Engineer: This site on the chemotaxis protein CheY from Sporocytophaga mixes exposed hydrophobic side chains with charges and loop backbone. How does a nanobody cover the greasy surface while satisfying the polar groups around it?

The target is: MPYFNTILLVDDDFVNNFITERTLRRSNIAREVKTVRNGEEALTFLTEQINRTPELIILDVNMPEMNGIDFLKNFKKMVLEKNIKVVLLTSVISPGQESSISRLGFEDIMIKPFTEEKLLKILKKDLIAR

The starting nanobody is: QVQLQESGGGLVQAGGSLRLSCKASGITSSIHYTTWYRQAPGKERELVALILSDGDNNTVDSVKGRFTISRDNVQNTVYLEMNNLKPEDTAVYYCNARLRVTGENYWGQGTQVTVSS

A model of the two together, with the target as the first chain:
């Protein structure tokens, strides 16, 4: 059985999206991976696709239009936010960006590339903290 | 040091076909993936297709169904088969190889594709 039913991948990077989707499917981590290219498309998916609510969002910080931090500000206001795990996946993050993410209540940051090992480390941390 | 040489560009009428080649030499460590990019005059370089070392591949939506990327591991060559070409496909096409261990990127010199209407 896949670990998640639906993962939402939010990133405008075609190569990263292909590699990340491939990794998630080969590792049997997700039944479905939905990919969108910016924060606005992610918010639209979350509000319009009620029967496909993701259990995990993998979110790039640095995107055009609505970036990852702007997405998180809007996402934080949503009722379903508390039921969805967020992992940030980015090539680079500044201390100011990291502080902003932390103040919004998000702490799981992964530096690209995506790997199953990095994700499982984050998920095991959540299990131990319970 | 990895060196990439593109070939196969040229002038073709709309609806025609071309096959681009990207031959790699000087390979001292494994290549993670190879990509094709294109750059039209006055525009930013844009990704067109990618292929992983195991043959898994994808193309961007604007060329899906028309362009196919493939590889020949014996010749260390990646191909871009371009069919049903349109004037908007006119660009310089570049290949790029990314090494698995170091993450270094190597670029070819580019090959011109011109599609007349």
């Amino acid at each position: 059985m896949p670990y998640f039913n639906t993962i939402l991948l939010v990133d405008d990077d075609f190569v990263n999206n292909f590699i990340t989707e491939r990794t998630l499917r080969r590792s049997n981590i997700a039944r479905e991976v939905k990919t969108v290219r910016n924060g606005e498309e992610a918010l639209t998916f979350l509000t319009e696709q009620i029967n496909r609510t993701p259990e995990l969002i993998i979110l790039d910080v640095n995107m055009p239009e609505m970036n990852g931090i702007d997405f998180l500000k809007n996402f934080k206001k949503m009722v379903l936010e508390k039921n969805i795990k967020v992992v940030l996946l980015t090539s680079v993050i500044s201390p100011g960006q990291e502080s902003s993410i932390s103040r919004l209540g998000f702490e799981d940051i992964m530096i690209k590339p995506f790997t199953e090992e990095k994700l499982l480390k984050i998920l095991k941390k959540d299990l131990i903290a319970r | 040091q990895v060196q990439l040489q593109e070939s196969g560009g040229g002038l073709v009428q709309a609806g025609g076909s071309l096959r681009l080649s990207c031959k790699a030499s000087g390979i001292t460590s494994s290549i993670h993936y190879t990509t094709w990019y294109r750059q039209a005059p006055g525009k930013e370089r844009e990704l067109v297709a990618l292929i992983l070392s195991d043959g898994d591949n994808n193309t961007v939506d604007s060329v899906k169904g028309r362009f196919t990327i493939s590889r020949d591991n014996v010749q260390n060559t990646v191909y871009l088969e371009m069919n049903n070409l349109k004037p908007e496909d006119t660009a310089v096409y570049y290949c790029n190889a990314r090494l698995r261990v170091t993450g270094e990127n190597y670029w070819g010199q580019g090959t011109q594709v011109t599609v007349s209407s």

Analyst: Every structure and binding outcome here comes from computation, not experiment. Numbering runs sequentially along each chain, without an antibody scheme. Initially, the nanobody's Tyr33, Leu47, Leu50, Leu52, Asn58 and Val60 cover a helical patch of target Phe14, Val15, Phe18 and Ile19.

Engineer: Take nanobody edits L52A and D54T, in CDR2. Leu52 rests against target Phe18 and Arg22, while Asp54 forms salt bridges with target Arg22 and Arg26.

Analyst: The pair is predicted to destabilize the complex greatly, leaving no reliable binding pose. Alanine probably covers too little surface, and threonine removes a charge, but their effects can't be separated.

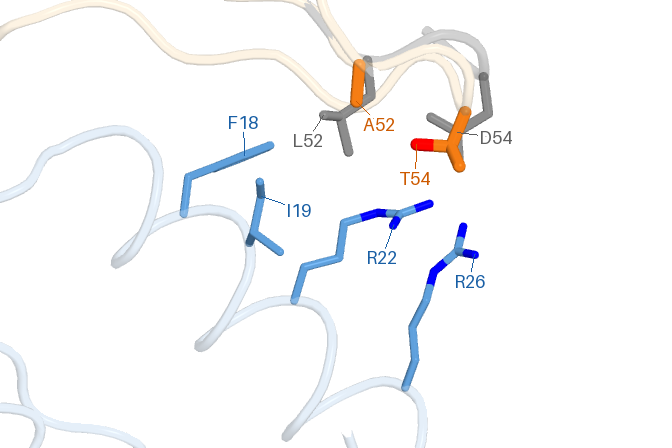
L52A and D54T are overlaid on the earlier pose, with old side chains gray, new ones orange, and target Phe18, Ile19, Arg22 and Arg26 blue. Dashes in these pictures mark polar contacts in a single prediction; the text counts only contacts that most of the models share.

Engineer: What about H32Y and Y33F in CDR1? His32 grazes target Ile19, and Tyr33 lies against target Val15 and Ile19.

Analyst: This variant is predicted to stabilize the complex and becomes the parent sequence, the base for further edits. Tyr32 contacts target Ile19, Pro113 and Thr115, and hydrogen-bonds to Thr23 and the Phe114 backbone. Phe33 keeps its predecessor's partners, nearby packing shifts, and nanobody Arg100 gains a salt bridge with target Glu117. Tyrosine's reach from helix to loop plausibly helps, though neither edit is isolated.

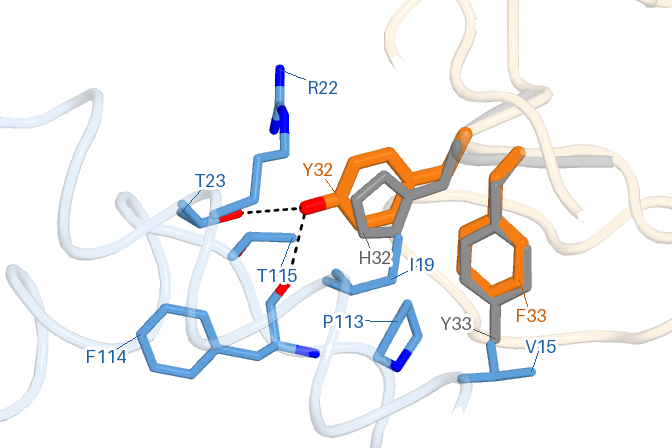
H32Y and Y33F appear near target Val15, Ile19, Thr23 and Phe114, with the old binder overlaid on the new pose.

Engineer: Next come L52D and N57Y in CDR2. Leu52 now touches target Phe18, Ile19 and Arg22, while Asn57 only brushes Phe18.

Analyst: Strong destabilization is predicted, with no dependable pose. Burying a carboxylate against hydrophobic side chains is probably costly even beside an arginine, and the added tyrosine may contribute.

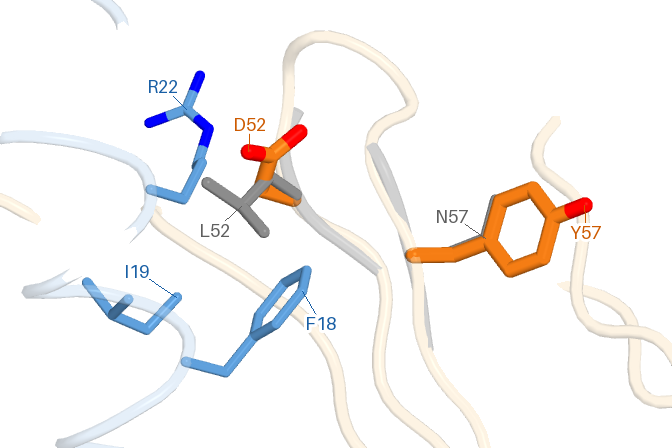
L52D and N57Y are placed on the earlier pose beside target Phe18, Ile19 and Arg22.

Engineer: Suppose D54T comes with L99V in CDR3. Asp54 pairs with target Arg22 and Arg26, and Leu99 skims target Pro113.

Analyst: That is predicted to destabilize the complex severely, and no clear pose emerges. Both variants containing D54T fare badly, suggesting that threonine gives up the salt bridges without offering a substitute, although each has another edit.

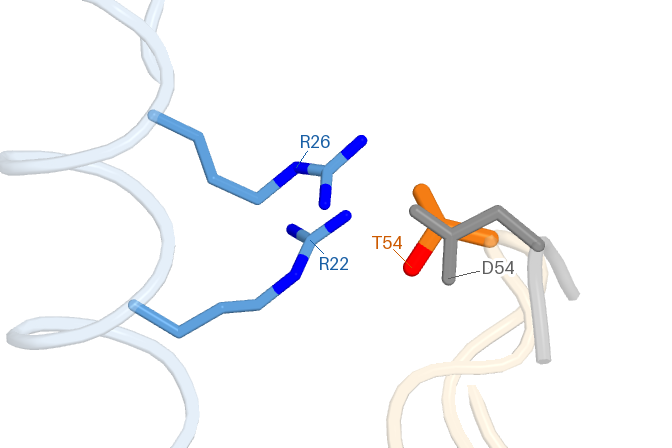
D54T is laid onto the earlier pose near target Arg22 and Arg26.

Engineer: How do Y32W and N58Y fare? Tyr32 links target Thr23 to the Phe114 backbone, and Asn58 in CDR2 sits against target Phe14 and Phe18.

Analyst: They are predicted to destabilize the complex. Tyr58 keeps the same partners, but Trp32 retains only target Ile19. Nanobody Arg98 gains a hydrogen bond to target Asn16, while nanobody Arg100 loses its salt bridge. Tryptophan probably cannot reproduce tyrosine's hydrogen-bonding geometry.

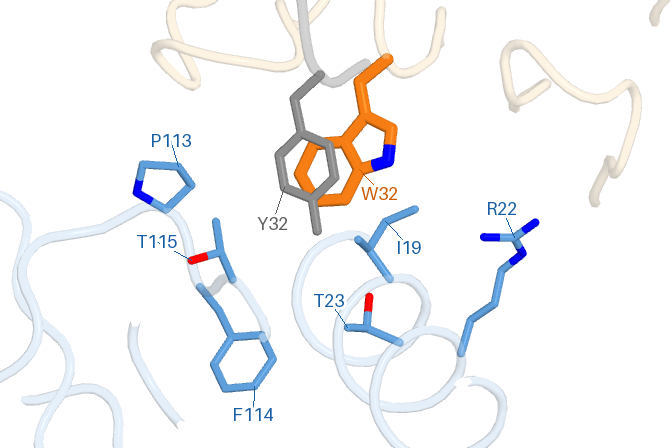
Y32W is shown with target Ile19, Arg22, Thr23, Pro113, Phe114 and Thr115.

Engineer: Consider R98I and R100H in CDR3. Arg98 hydrogen-bonds to the target's Lys112 backbone and leans on Pro113; Arg100 contacts target Thr115 and pairs with Glu117.

Analyst: The prediction is a destabilized complex. Ile98 has no lasting contact, and His100 just grazes target Thr115. This loop seems to suit arginine's long reach and hydrogen-bond donors.

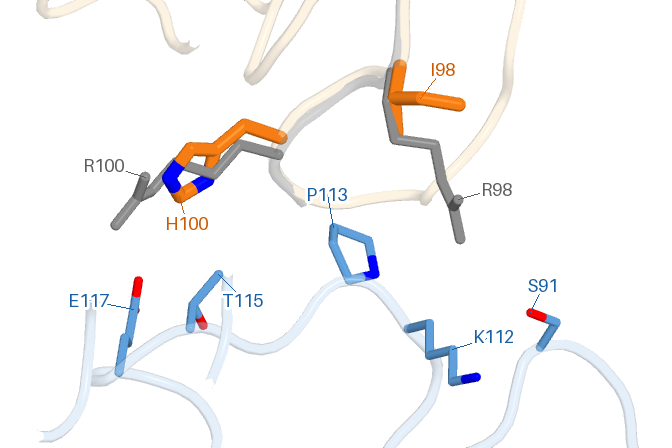
R98I and R100H appear with target Lys112, Pro113, Thr115 and Glu117.

Engineer: And Y32V with R100F? Tyr32 spans the target's helix and loop, while Arg100 meets target Thr115 and Glu117.

Analyst: Together they are predicted to destabilize the complex greatly, with no trustworthy pose. Neither new side chain can hydrogen-bond, so hydrophobicity alone appears to be a poor substitute here.

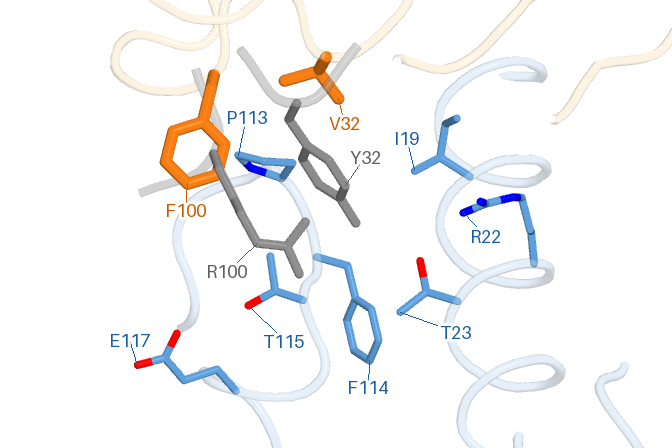
Y32V and R100F are drawn near target Ile19, Thr23, Thr115 and Glu117.

Engineer: Another variant combines Y32W with N57S. Tyr32 bonds to target Thr23 and the Phe114 backbone, and Asn57 lightly touches target Phe18.

Analyst: A large destabilization is predicted, and the pose is unresolved. That fits tryptophan being a poor match, but the contacts don't explain why this pair fares worse than Y32W with N58Y.

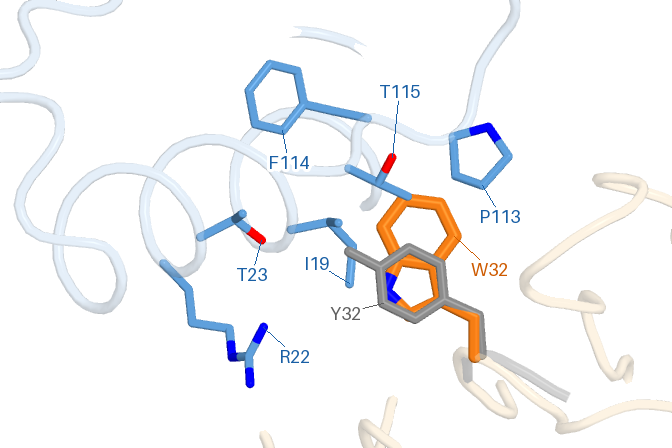
Y32W is superimposed on the earlier pose near target Ile19, Thr23 and Phe114.

Engineer: What happens with V101E and G103Q in CDR3? Val101 has a glancing contact with target Lys118, as Gly103 does with target Lys112 and Pro113.

Analyst: These edits are predicted to destabilize the complex sharply, giving no credible pose despite offering an acid near a lysine. Such faint contacts explain little; perhaps the CDR3 shape depends on glycine's small size or flexibility.

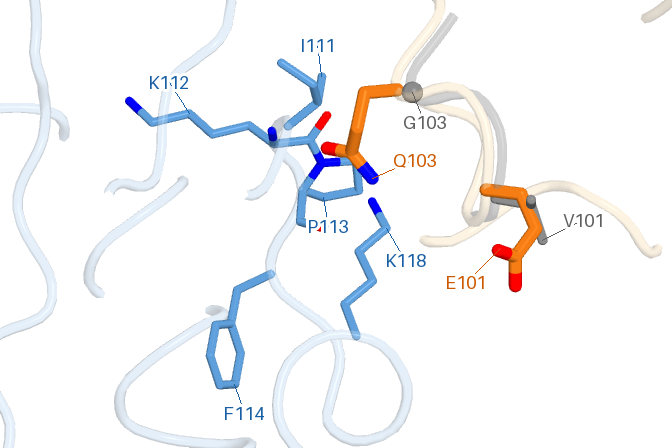
V101E and G103Q are set on the earlier pose beside target Lys112, Pro113 and Lys118.

Engineer: Now take Y32F and R100K. Tyr32 hydrogen-bonds to target Thr23 and the Phe114 backbone, and Arg100 pairs with target Glu117.

Analyst: Although conservative, they are predicted to destabilize the complex greatly, leaving its arrangement uncertain. Phenylalanine keeps the ring without the hydroxyl, and lysine keeps the charge without the flat guanidinium group. Either loss could matter.

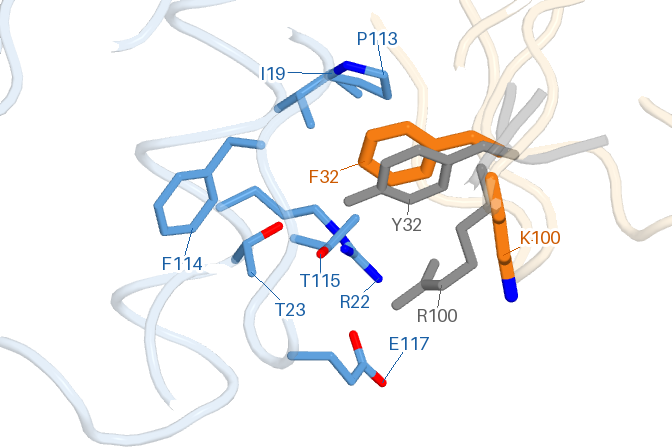
Y32F and R100K are overlaid on the earlier pose near target Thr23, Phe114, Thr115 and Glu117.

Engineer: How about Y32I and D56A? Tyr32 lies against target Ile19, Pro113 and Thr115, while Asp56 in CDR2 pairs with target Arg22 and Arg26.

Analyst: The complex is predicted to be heavily destabilized, with no convincing pose. The likely cost is removing hydrogen bonds and charge pairing together.

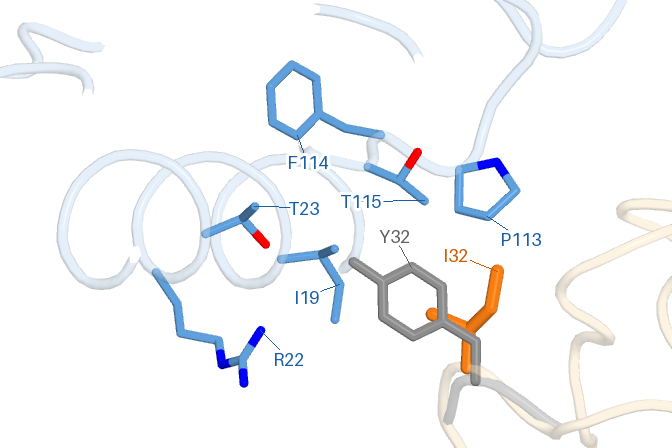
Y32I is placed on the earlier pose among target Ile19, Thr23, Pro113 and Thr115.

Engineer: Then there are D54K and G103F. Asp54 pairs with target Arg22 and Arg26, and Gly103 skims target Lys112 and Pro113.

Analyst: This pair is predicted to destabilize the complex strongly, and the nanobody cannot be placed reliably. Lysine may repel the arginines, while phenylalanine may crowd the loop. The parent sequence still carries only H32Y and Y33F.

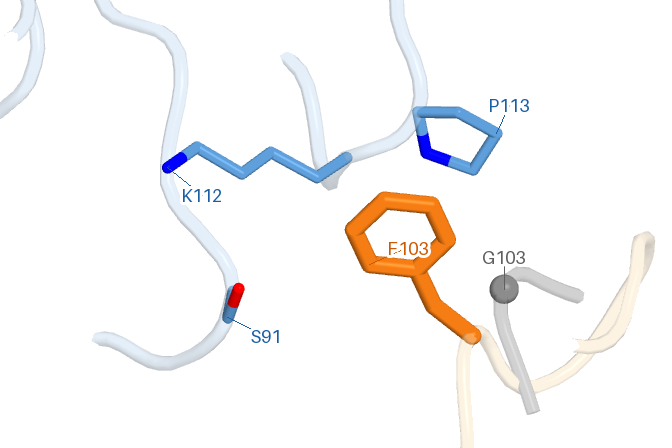
G103F is shown beside target Ser91, Lys112 and Pro113.

Engineer: What do L50I and D54Y do? Leu50, in CDR2, contacts target Phe14, Phe18 and Ile19, and Asp54 has those same salt bridges.

Analyst: They are predicted to stabilize the complex, and both enter the parent sequence. Ile50 contacts target Phe18 and Ile19, Tyr54 lies against target Arg26, and nanobody Tyr32 adds packing with target Phe114. An aromatic ring against arginine can apparently stand in for charge pairing, though isoleucine's shape may also contribute.

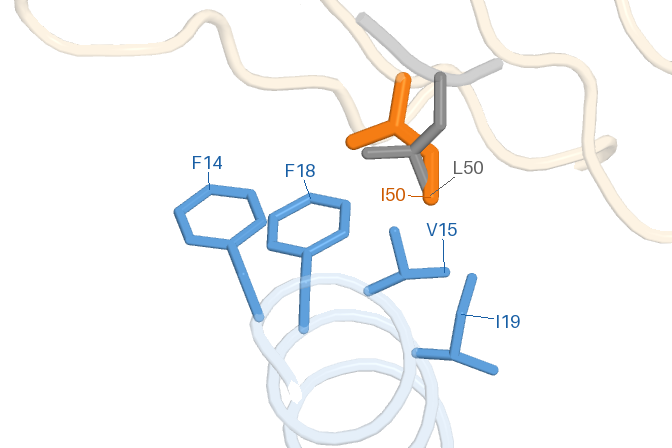
L50I appears with target Phe14, Val15, Phe18 and Ile19.

Engineer: Consider T28V and N57S. Thr28, in CDR1, has no persistent target contact, and Asn57 brushes target Phe18.

Analyst: Stabilization of the complex is predicted, so both edits carry forward. Val28 still has no steady partner, and Ser57 only grazes target Phe18. The contacts don't explain the gain.

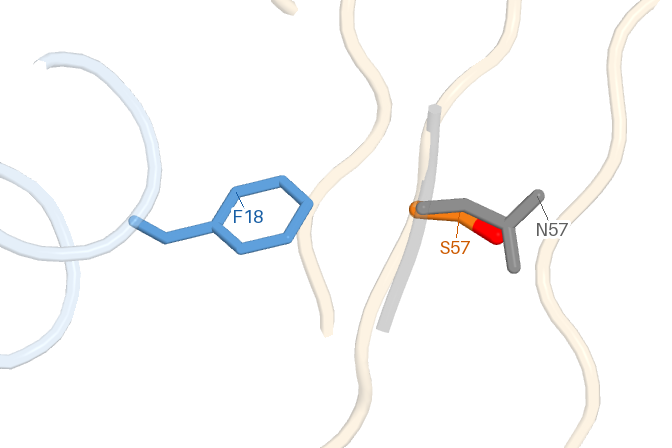
N57S is drawn next to target Phe18.

Engineer: What of Y54P and T59I in CDR2? Tyr54 rests on target Arg26, and Thr59 just reaches target Phe14.

Analyst: They are predicted to destabilize the complex greatly. Neither new residue holds a contact, and nanobody Leu52 loses target Phe18. Nanobody Arg100 loses target Thr115 and Glu116, its salt-bridge partner in this parent sequence. Proline removes the aromatic surface and may also distort CDR2.

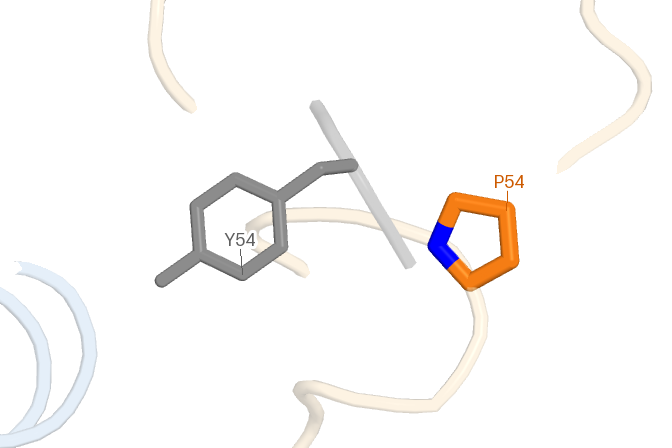
Y54P is shown with the old binder overlaid on the new pose and no target residue close enough to draw.

Engineer: Suppose F33Y and Y54D restore the starting residues there. Phe33 contacts target Val15 and Ile19, and Tyr54 contacts target Arg26.

Analyst: The prediction is a greatly destabilized complex. Tyr33 keeps the same partners, and Asp54 regains its salt bridges. However, nanobody Tyr32 loses its hydrogen bond to target Thr23 and its packing with Phe114, and nanobody Arg100 loses target Glu116. The restored bridges apparently don't offset a poorer fit elsewhere, which either edit could cause.

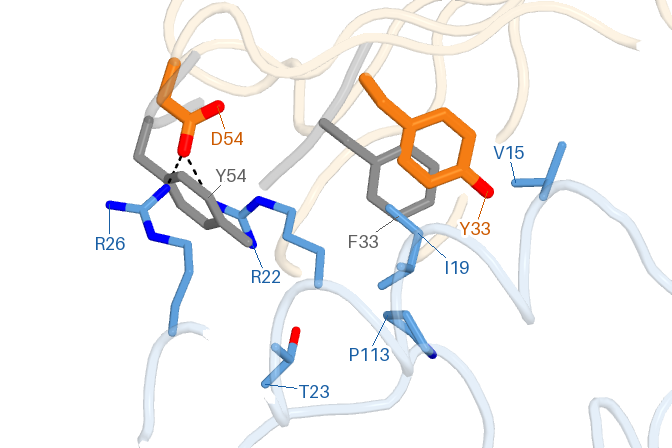
F33Y and Y54D appear with target Val15, Ile19, Arg22 and Arg26.

Engineer: And D56N with R100N? Asp56 now pairs with target Arg22, while Arg100 touches target Thr115 and pairs with Glu116.

Analyst: These are predicted to destabilize the complex severely, with no reliable pose, so the parent sequence stands. Neutral amides cannot form salt bridges, which probably weakens attachment at the helix, the loop or both.

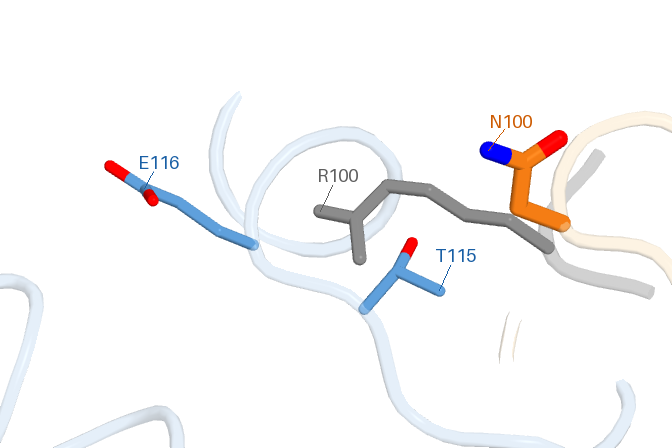
R100N is shown near target Thr115 and Glu116.

Engineer: Which design comes out best overall?

Analyst: The one carrying T28V, H32Y, Y33F, L50I, D54Y and N57S. Together these are predicted to stabilize the complex greatly relative to the start, with a confidently modelled interface.

Its sequence is: QVQLQESGGGLVQAGGSLRLSCKASGIVSSIYFTTWYRQAPGKERELVAIILSYGDSNTVDSVKGRFTISRDNVQNTVYLEMNNLKPEDTAVYYCNARLRVTGENYWGQGTQVTVSS

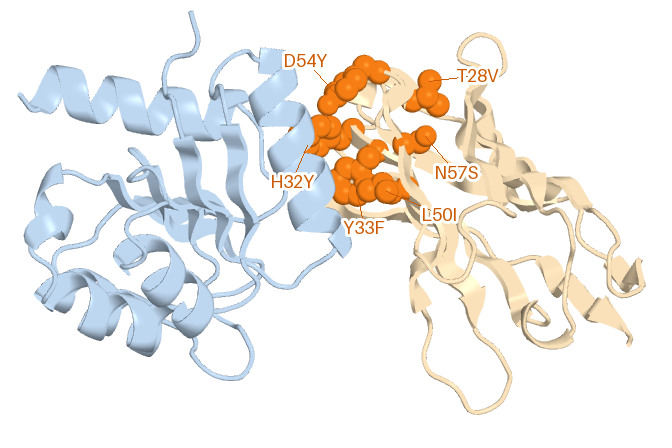
The whole final complex shows the target in pale blue and the nanobody in pale orange, with side chains that differ from the start as orange spheres.

Engineer: So what does this target want from a binder?

Analyst: The predictions favor a largely hydrophobic cover over target Phe14, Val15, Phe18 and Ile19, supplied by nanobody Phe33, Leu47, Ile50, Leu52 and Asn58. At binder position 32 they favor tyrosine, whose ring packs while its hydroxyl can link helix and loop.

Around that core, they favor the binder's Tyr54 against target Arg26, its Asp56 opposite target Arg22, and its Arg98 and Arg100 reaching the target's Lys112 backbone and Glu116, respectively.

They argue against replacing the binder's Tyr32 or those arginines, shrinking or charging Leu52, neutralizing Asp56, enlarging Gly103, or putting threonine, lysine or proline at position 54. Because the edits come in pairs, each single-position preference remains an inference.